Interviewer: An isoleucine near the end of the target sits where both antibody chains meet it. The target is an integrase SAM-like N-terminal domain-containing protein from Gammaproteobacteria, possibly just one domain of it, and the binder is an antibody Fv.

The target sequence is: MPRSPFLESVRLELRTKRYSIRTEKSYLFWIKSYILFNDKKHPEQMGNQEVERFLNHLAVNKQVSSATQNQALCALIFYIAM

The starting design is: VH: EVQLVESGGGLVKPGGSLKLSCTASGFTFSSYGMSWVRQTPEKRLEWVAFINIDGSEKYYPDTVKGRFTISRDNAENTLYLQMSSLKSEDTAIYYCARVRHDLLNYWGLGTTLTVSS VL: DIQMTQSPSSLSASLGGRVTITCKASQDIGLGLAWYQHKPGKGPRLLIHYTKFPFPGIPSRFSGSGSGRDYSFSISNLEPEDVATYYCLQYNSGNSFGAGTKLELK

The two are predicted to dock like this:
């Protein structure tokens, strides 16, 4: 399957900013998960409501720890600030 | 670096019309929604228009709806605000701003509109 | 429409000091709150987004916190360059700005 142009641009930005390989893998995982969760919207059309719904989904449906949810939030904030 | 430069402000009499422009550089313009925000003489910030990436969706507050039209030319990296039926309360500094995830993350320097007889 | 009540409208503080500005939303806005610095002749500068995260390039002396309807913004180690008007913005549903807080140095 071809790579997402949006995920490839994120990978390049992380490498340009010299993030560790461990952080790169974690951020790409969370950003990909966020995009797939909202699979009916183009990433540039997503907003704060999509962030809130995804974080709530992690807490309520996936029952992740607060530390894991914060990990996801940090990845999304990096992506959004790009 | 992201740069947004507004132009087209000036002095207009009530009932008049004016078109503002905002030229973008340092980013892929067609990948971002854009907004116009104005600062009144009382220093309040007021959102006045939003346009999505391809111009298929445009939104306005009731205070300007029907009088202002936002548009964009993605080939020229330019955002526009066509204003008509101008009133004294439209006097403000007008800023264009880049939108990402509903947030206004970079703003221009502003262009001043004065509506006065 | 979500209304933002920003306090105080103005304040005066000493160099090296600390100030705190608050915004209260008319309904729950979750993470969707930002803080801006505005100086005459310049565009607003985004300082804090998603309630507490500094925008890239913003010094750590600027901080934000809050949840639900109640949000705070602080500047520590005040510098002369911090003389400005500060605004909150909610972007959870549409865009609504606080009325602004003018910061002056004593």
């Amino acid at each position: 399957m071809p790579r997402s142009p949006f995920l490839e641009s994120v990978r390049l930005e992380l490498r340009t900013k010299r993030y560790s390989i461990r952080t790169e893998k974690s951020y790409l995982f969370w950003i990909k998960s966020y995009i797939l969760f909202n699979d009916k919207k183009h990433p540039e059309q997503m907003g704060n409501q999509e962030v809130e719904r995804f974080l709530n989904h992690l807490a309520v449906n996936k029952q992740v720890s607060s530390a894991t949810q914060n990990q996801a939030l940090c990845a999304l904030i990096f992506y959004i600030a790009m | 670096e992201v740069q947004l430069v507004e132009s087209g402000g000036g002095l207009v009499k009530p009932g008049g019309s004016l078109k503002l422009s905002c030229t973008a550089s340092g980013f892929t313009f067609s990948s971002y929604g854009m907004s116009w925000v104005r600062q009144t003489p009382e220093k309040r910030l007021e959102w006045v228009a939003f346009i999505n990436i391809d111009g298929s969706e445009k939104y306005y507050p009731d205070t300007v709806k029907g009088r202002f039209t936002i548009s964009r030319d993605n080939a020229e990296n330019t955002l526009y605000l066509q204003m008509s039926s101008l009133k004294s309360e439209d006097t403000a500094i007008y800023y264009c701003a880049r939108v990402r995830h509903d947030l206004l993350n970079y703003w221009g320097l502003g262009t001043t509109l004065t509506v006065s007889s | 429409d979500i209304q933002m009540t920003q306090s105080p409208s103005s304040l005066s503080a000493s160099l090296g000091g600390r100030v705190t500005i608050t915004c209260k939303a008319s309904q729950d806005i979750g993470l969707g709150l930002a803080w801006y610095q505005h100086k005459p002749g310049k565009g607003p500068r985004l300082l804090i987004h998603y309630t507490k995260f500094p925008f890239p390039g913003i010094p750590s002396r600027f901080s934000g916190s809050g949840s639900g309807r109640d949000y705070s913004f602080s500047i520590s180690n005040l510098e002369p360059e911090d003389v400005a008007t500060y605004y909150c913005l909610q972007y959870n549903s549409g865009n609504s700005f606080g009325a602004g807080t003018k910061l002056e140095l004593k």

How should I read the residues and results?

Designer: All structures and binding effects here are computed, and none is measured. H: and L: mark the heavy and light chains, each numbered sequentially, and unprefixed residues are the target's. Each candidate is compared with the template, the best design so far.

That isoleucine is I80, touched by H:R100, H:H101 and L:Y50. Around it, the heavy chain's CDR-H3 loop reaches Y34, G47 and N48, while the light chain covers the hydrophobic L73, I77 and A81 and the polar N48, Q49 and E52.

Interviewer: What does H:R98->H/L:Y50->F do?

Designer: Predicted affinity holds level, so the template stays. In CDR-L2, phenylalanine keeps the tyrosine's contacts with V51, I77 and I80 and adds N48, suggesting the hydroxyl is dispensable here. H:H98 gives up a faint touch on M82. Elsewhere, H:R100 loses its hydrogen bond to the Y79 backbone and H:H101 its bond to Y34, though H:H101 gains contact with E44.

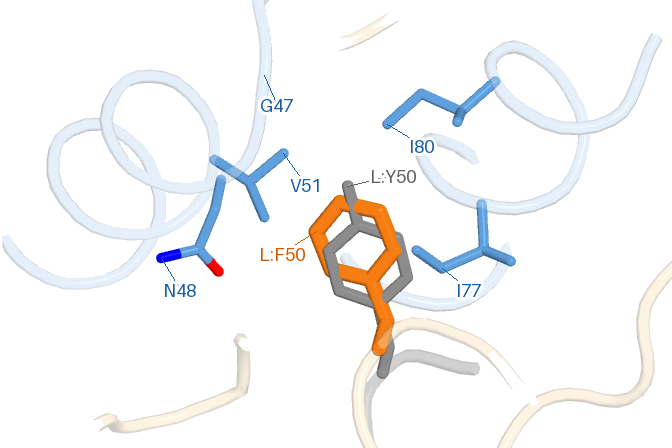
L:Y50->F is shown near N48, V51, I77 and I80, with the old side chain gray, the new one orange and target residues blue. In every panel, a dashed line is a polar contact in that particular model; the text goes by what most predictions agree on, which may be fewer bonds.

Interviewer: And H:R98->F/L:G32->Y?

Designer: This is predicted to diminish binding sharply, and is dropped. H:R98 only grazes M82 in the template, and L:G32, in CDR-L1, lies just against N48 and E52. The candidate has no reliable modelled arrangement, so its contacts are unknown. A ring may not fit where glycine sits, but either swap could be responsible.

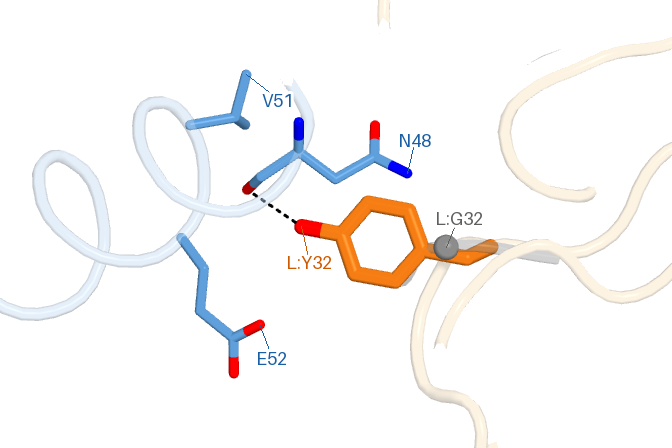
L:G32->Y is shown with N48, V51 and E52.

Interviewer: How about L:H49->E/L:F53->I?

Designer: Predicted affinity falls steeply, and the template stands. The framework residue L:H49 brushes I77 and A81, while L:F53 in CDR-L2 rests on L73 and I77. The new complex cannot be placed with confidence. Plausibly, an acid and a smaller side chain cover this greasy surface poorly.

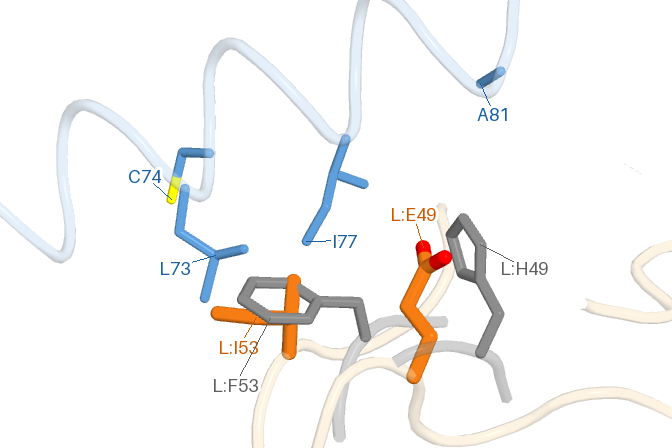
L:F53->I/L:H49->E is shown with L73, C74, I77 and A81.

Interviewer: What comes of H:L103->I?

Designer: It is predicted to boost binding, and becomes the template. The CDR-H3 leucine makes no lasting target contact, whereas isoleucine just reaches I80. Meanwhile L:N92 loses a backbone hydrogen bond to Q49. Such small changes hardly explain the result, though branching nearer the backbone might steady the loop.

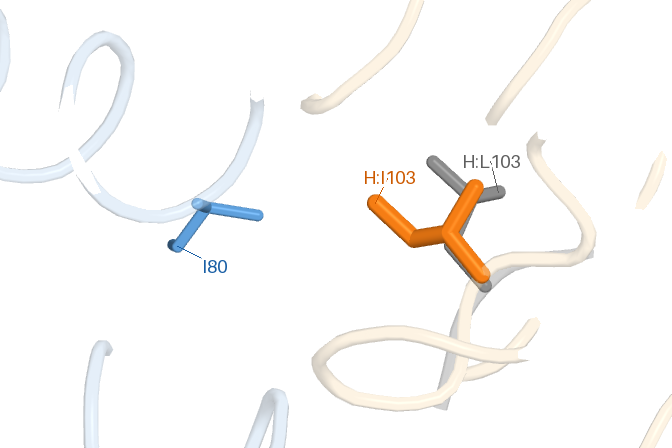
H:L103->I is shown with I80.

Interviewer: What about L:G32->A/L:N92->K?

Designer: Predicted affinity rises, and both swaps are carried forward. In CDR-L3, the asparagine's hydrogen bond to N48 gives way to a lysine that lies against E52 and forms a salt bridge with it. L:A32 still skims N48. L:Y50 gains a hydrogen bond to N48 and L:H49 settles against A81, while L:L31 lets go of E52. Pairing opposite charges is an attractive explanation, but the alanine may contribute too.

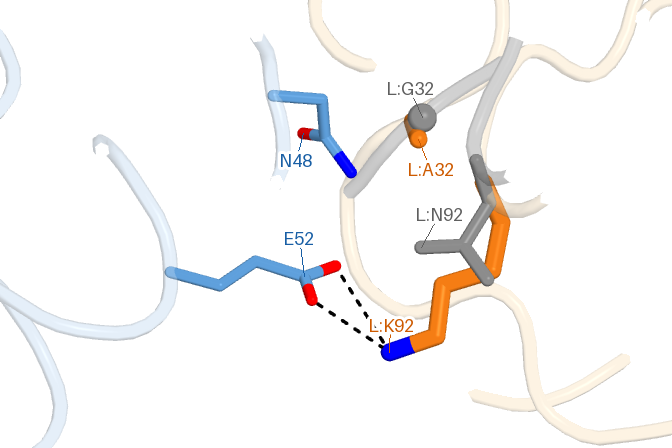
L:N92->K/L:G32->A is shown with N48 and E52.

Interviewer: And L:A32->Y?

Designer: A large fall in predicted affinity leaves the alanine in place. It only brushes N48, and with tyrosine there is no dependable model of the complex. This time the swap stands alone, which supports the idea that the space beside N48 is too tight for a ring.

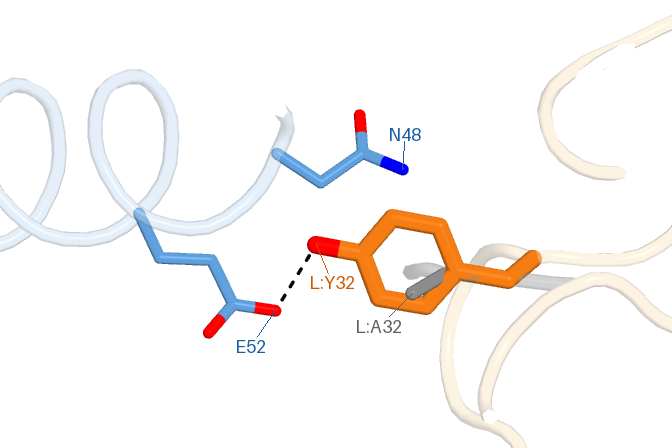
L:A32->Y is shown with N48 and E52.

Interviewer: Where does L:A32->V/L:Y50->Q lead?

Designer: The pair is predicted to diminish binding greatly, so neither is kept. Valine presses more closely on N48. Glutamine retains I77 but loses the tyrosine's contacts with V51 and I80 and its hydrogen bond to N48. L:L31 also slips off L73, and L:K92 lies less snugly against E52. Crowding, lost hydrophobic cover or both could be the cause.

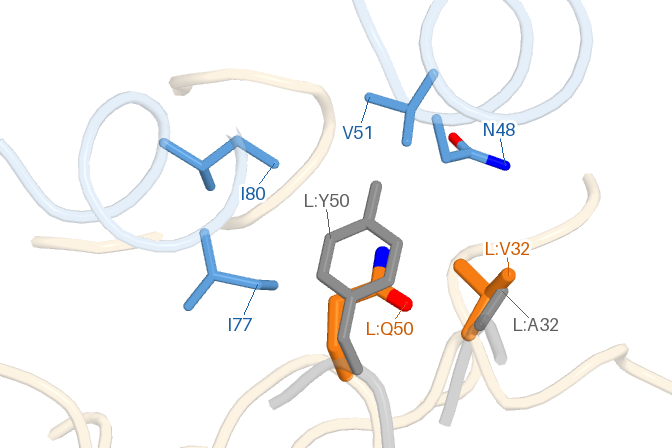
L:Y50->Q/L:A32->V is shown with N48, V51, I77 and I80.

Interviewer: What happens with L:Y50->T/L:P56->F?

Designer: Predicted affinity is essentially unchanged, as is the template. Threonine gives up nearly all the tyrosine's contacts, merely grazing I80. But where the CDR-L2 proline meets only A81, phenylalanine reaches K17, F78, A81 and M82. H:N105 gains a hydrogen bond to the A81 backbone, while H:R100 loses its bond to I80. Gains may offset losses, so the ring at L:Y50 is not indispensable in every setting.

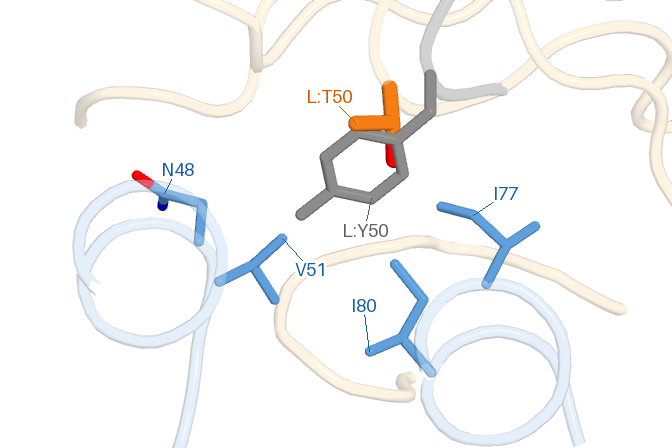
L:Y50->T is shown with N48, V51, I77 and I80.

Interviewer: How does H:Y32->M/H:R100->I fare?

Designer: Predicted affinity falls a long way, and the candidate is set aside. The template's arginine lies against I80 and hydrogen-bonds to the backbone of Y79, I80 and M82. An isoleucine side chain cannot donate such bonds, and this one scarcely meets I80. In CDR-H1, methionine loses the tyrosine's light touch on M82. Losing the arginine's bonds looks the likelier cause, although it is not isolated.

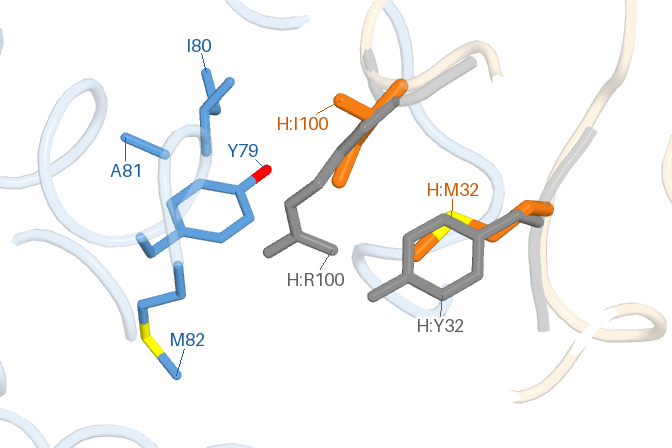
H:R100->I/H:Y32->M is shown with Y79, I80, A81 and M82.

Interviewer: And H:S31->R/H:I103->K?

Designer: Binding is predicted to stay much the same, so the template is retained. The CDR-H1 arginine makes fuller contact with E44 than serine, but no salt bridge appears. Lysine skims I80 just as isoleucine does. Elsewhere, H:R100 loses its bond to M82, and L:Y50 loses V51 and its bond to N48. Putting a positive charge near an acid apparently guarantees nothing.

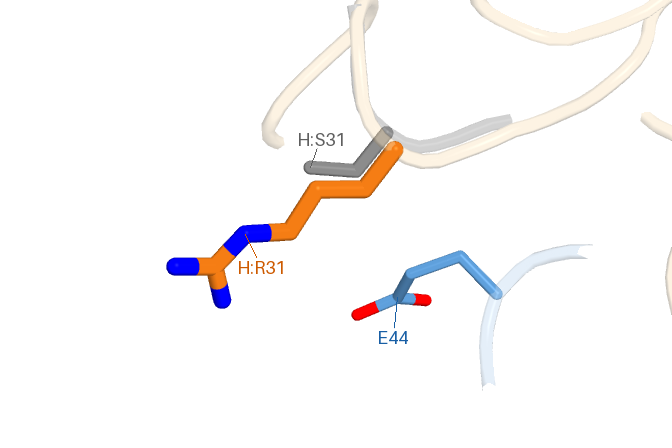
H:S31->R is shown with E44.

Interviewer: What about L:F53->R/L:Y91->T?

Designer: Together they are predicted to diminish binding severely, and are discarded. Arginine keeps I77 but loses the phenylalanine's contact with L73. In CDR-L3, threonine trades the tyrosine's packing against N48 for hydrogen bonds to it. The new bonds seemingly cannot make up for removing two rings, though the share of each swap is unknown.

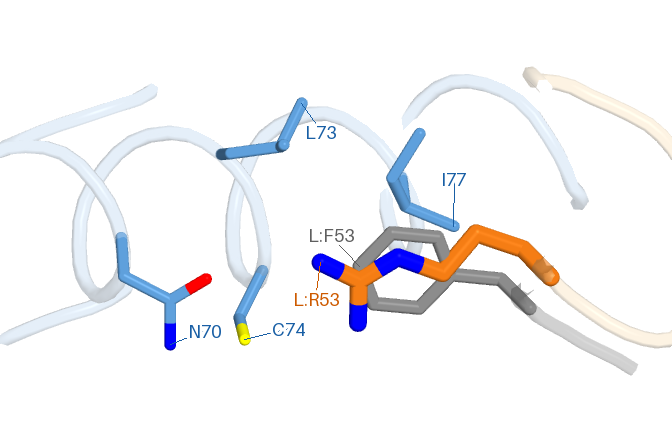
L:F53->R is shown with N70, L73, C74 and I77.

Interviewer: What does H:K58->I/H:L104->M bring?

Designer: A rise in predicted affinity makes this the template. Neither position, in CDR-H2 and CDR-H3 respectively, has a lasting target contact before or after. H:R100, however, now nestles against Y79 and M82. The effect may be indirect, through the way CDR-H3 sits, and neither swap can be credited alone.

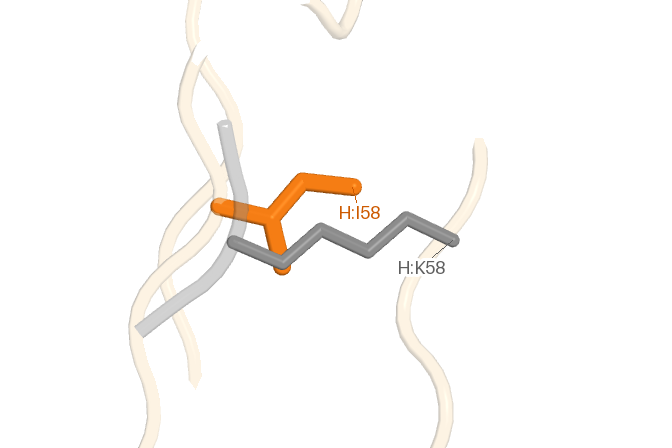
H:K58->I is shown, with no target residue close enough to draw.

Interviewer: And H:S31->A/L:K92->R?

Designer: Predicted affinity falls, so serine and lysine remain. In this template H:S31 hydrogen-bonds to E44, which alanine cannot do without a hydroxyl. Arginine preserves the contact and salt bridge with E52, while H:R100 loses its packing against Y79 and M82. That points toward the heavy-chain losses, without clearing the arginine.

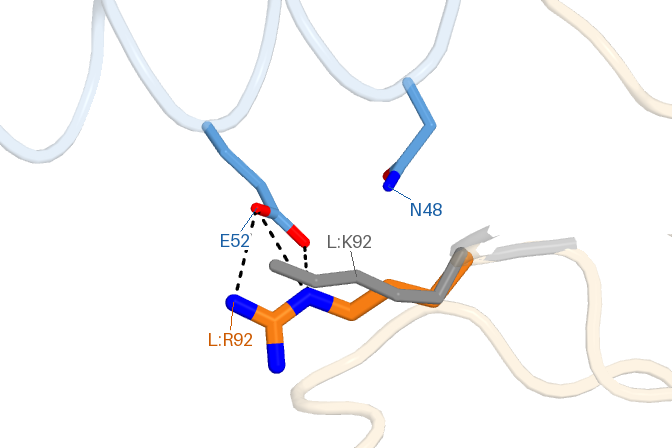
L:K92->R is shown with N48 and E52.

Interviewer: How about H:I53->N/H:I103->F?

Designer: Predicted affinity hardly moves, and the template is kept. In CDR-H2, isoleucine now rests on Q45, and asparagine replaces that with hydrogen bonds to E44 and Q45. H:D54 also bonds to Q45, and phenylalanine meets I80 more fully. Yet H:R100 loses its packing on Y79 and M82 and its bond to M82, which may cancel the gains.

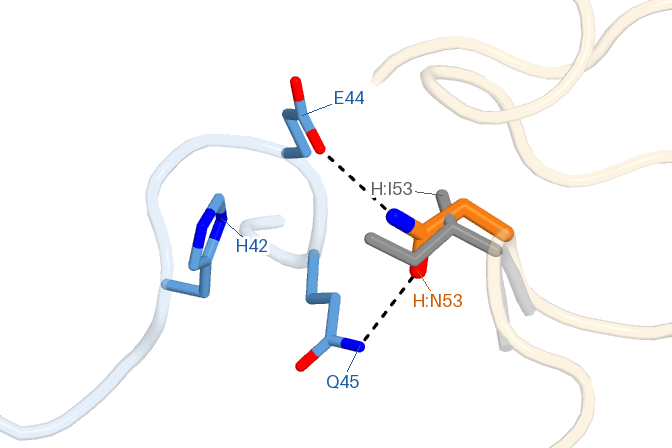
H:I53->N is shown with H42, E44 and Q45.

Interviewer: What follows from H:D102->K?

Designer: This single swap is predicted to diminish binding drastically, and is not adopted. The CDR-H3 aspartate sits against G47 and hydrogen-bonds to the backbone of N48, where a helix begins. With lysine, no trustworthy complex emerges. Exposed backbone NH groups at a helix start suit a short, negative acceptor, and lysine probably fails by being long, positive and unable to accept that bond.

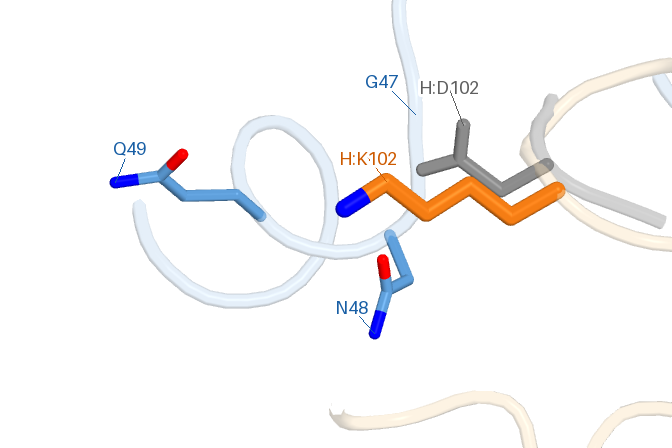
H:D102->K is shown with G47, N48 and Q49.

Interviewer: Which design comes out best overall?

Designer: The one carrying H:K58->I/H:L103->I/H:L104->M/L:G32->A/L:N92->K. Its predicted affinity is far above the starting design's, and its interface is modelled with confidence.

Its sequence is: VH: EVQLVESGGGLVKPGGSLKLSCTASGFTFSSYGMSWVRQTPEKRLEWVAFINIDGSEIYYPDTVKGRFTISRDNAENTLYLQMSSLKSEDTAIYYCARVRHDIMNYWGLGTTLTVSS VL: DIQMTQSPSSLSASLGGRVTITCKASQDIGLALAWYQHKPGKGPRLLIHYTKFPFPGIPSRFSGSGSGRDYSFSISNLEPEDVATYYCLQYKSGNSFGAGTKLELK

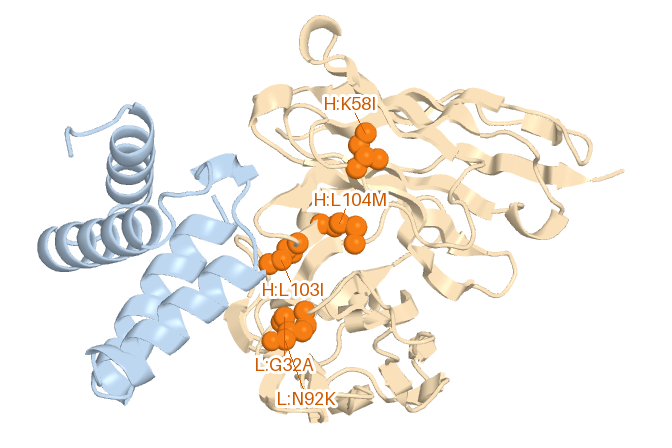
The whole final complex is shown with the target pale blue, the binder pale orange and side chains that differ from the start as orange spheres.

Interviewer: So what does this target want from a binder?

Designer: The predictions favor a CDR-H3 that engages the target's backbone, with H:R100 donating hydrogen bonds to Y79, I80 and M82, and H:D102 accepting one from N48. Between them, H:H101 bonds to Y34 and touches I80, though it is never varied. They also favor aromatic cover, with L:Y50 over V51, I77 and I80, L:F53 over L73 and I77, and L:Y91 against N48. At the edges, they lean toward a positive residue such as L:K92 facing E52, and a hydrogen-bonding one such as H:S31 facing E44. Much of this rests on paired swaps.

The clearest things to avoid are a bulky ring in place of L:A32 and a lysine in place of H:D102. Adding charge over the hydrophobic patch also looks risky, and new contacts seem to bring little when they loosen the hold of H:R100 on the end of the target.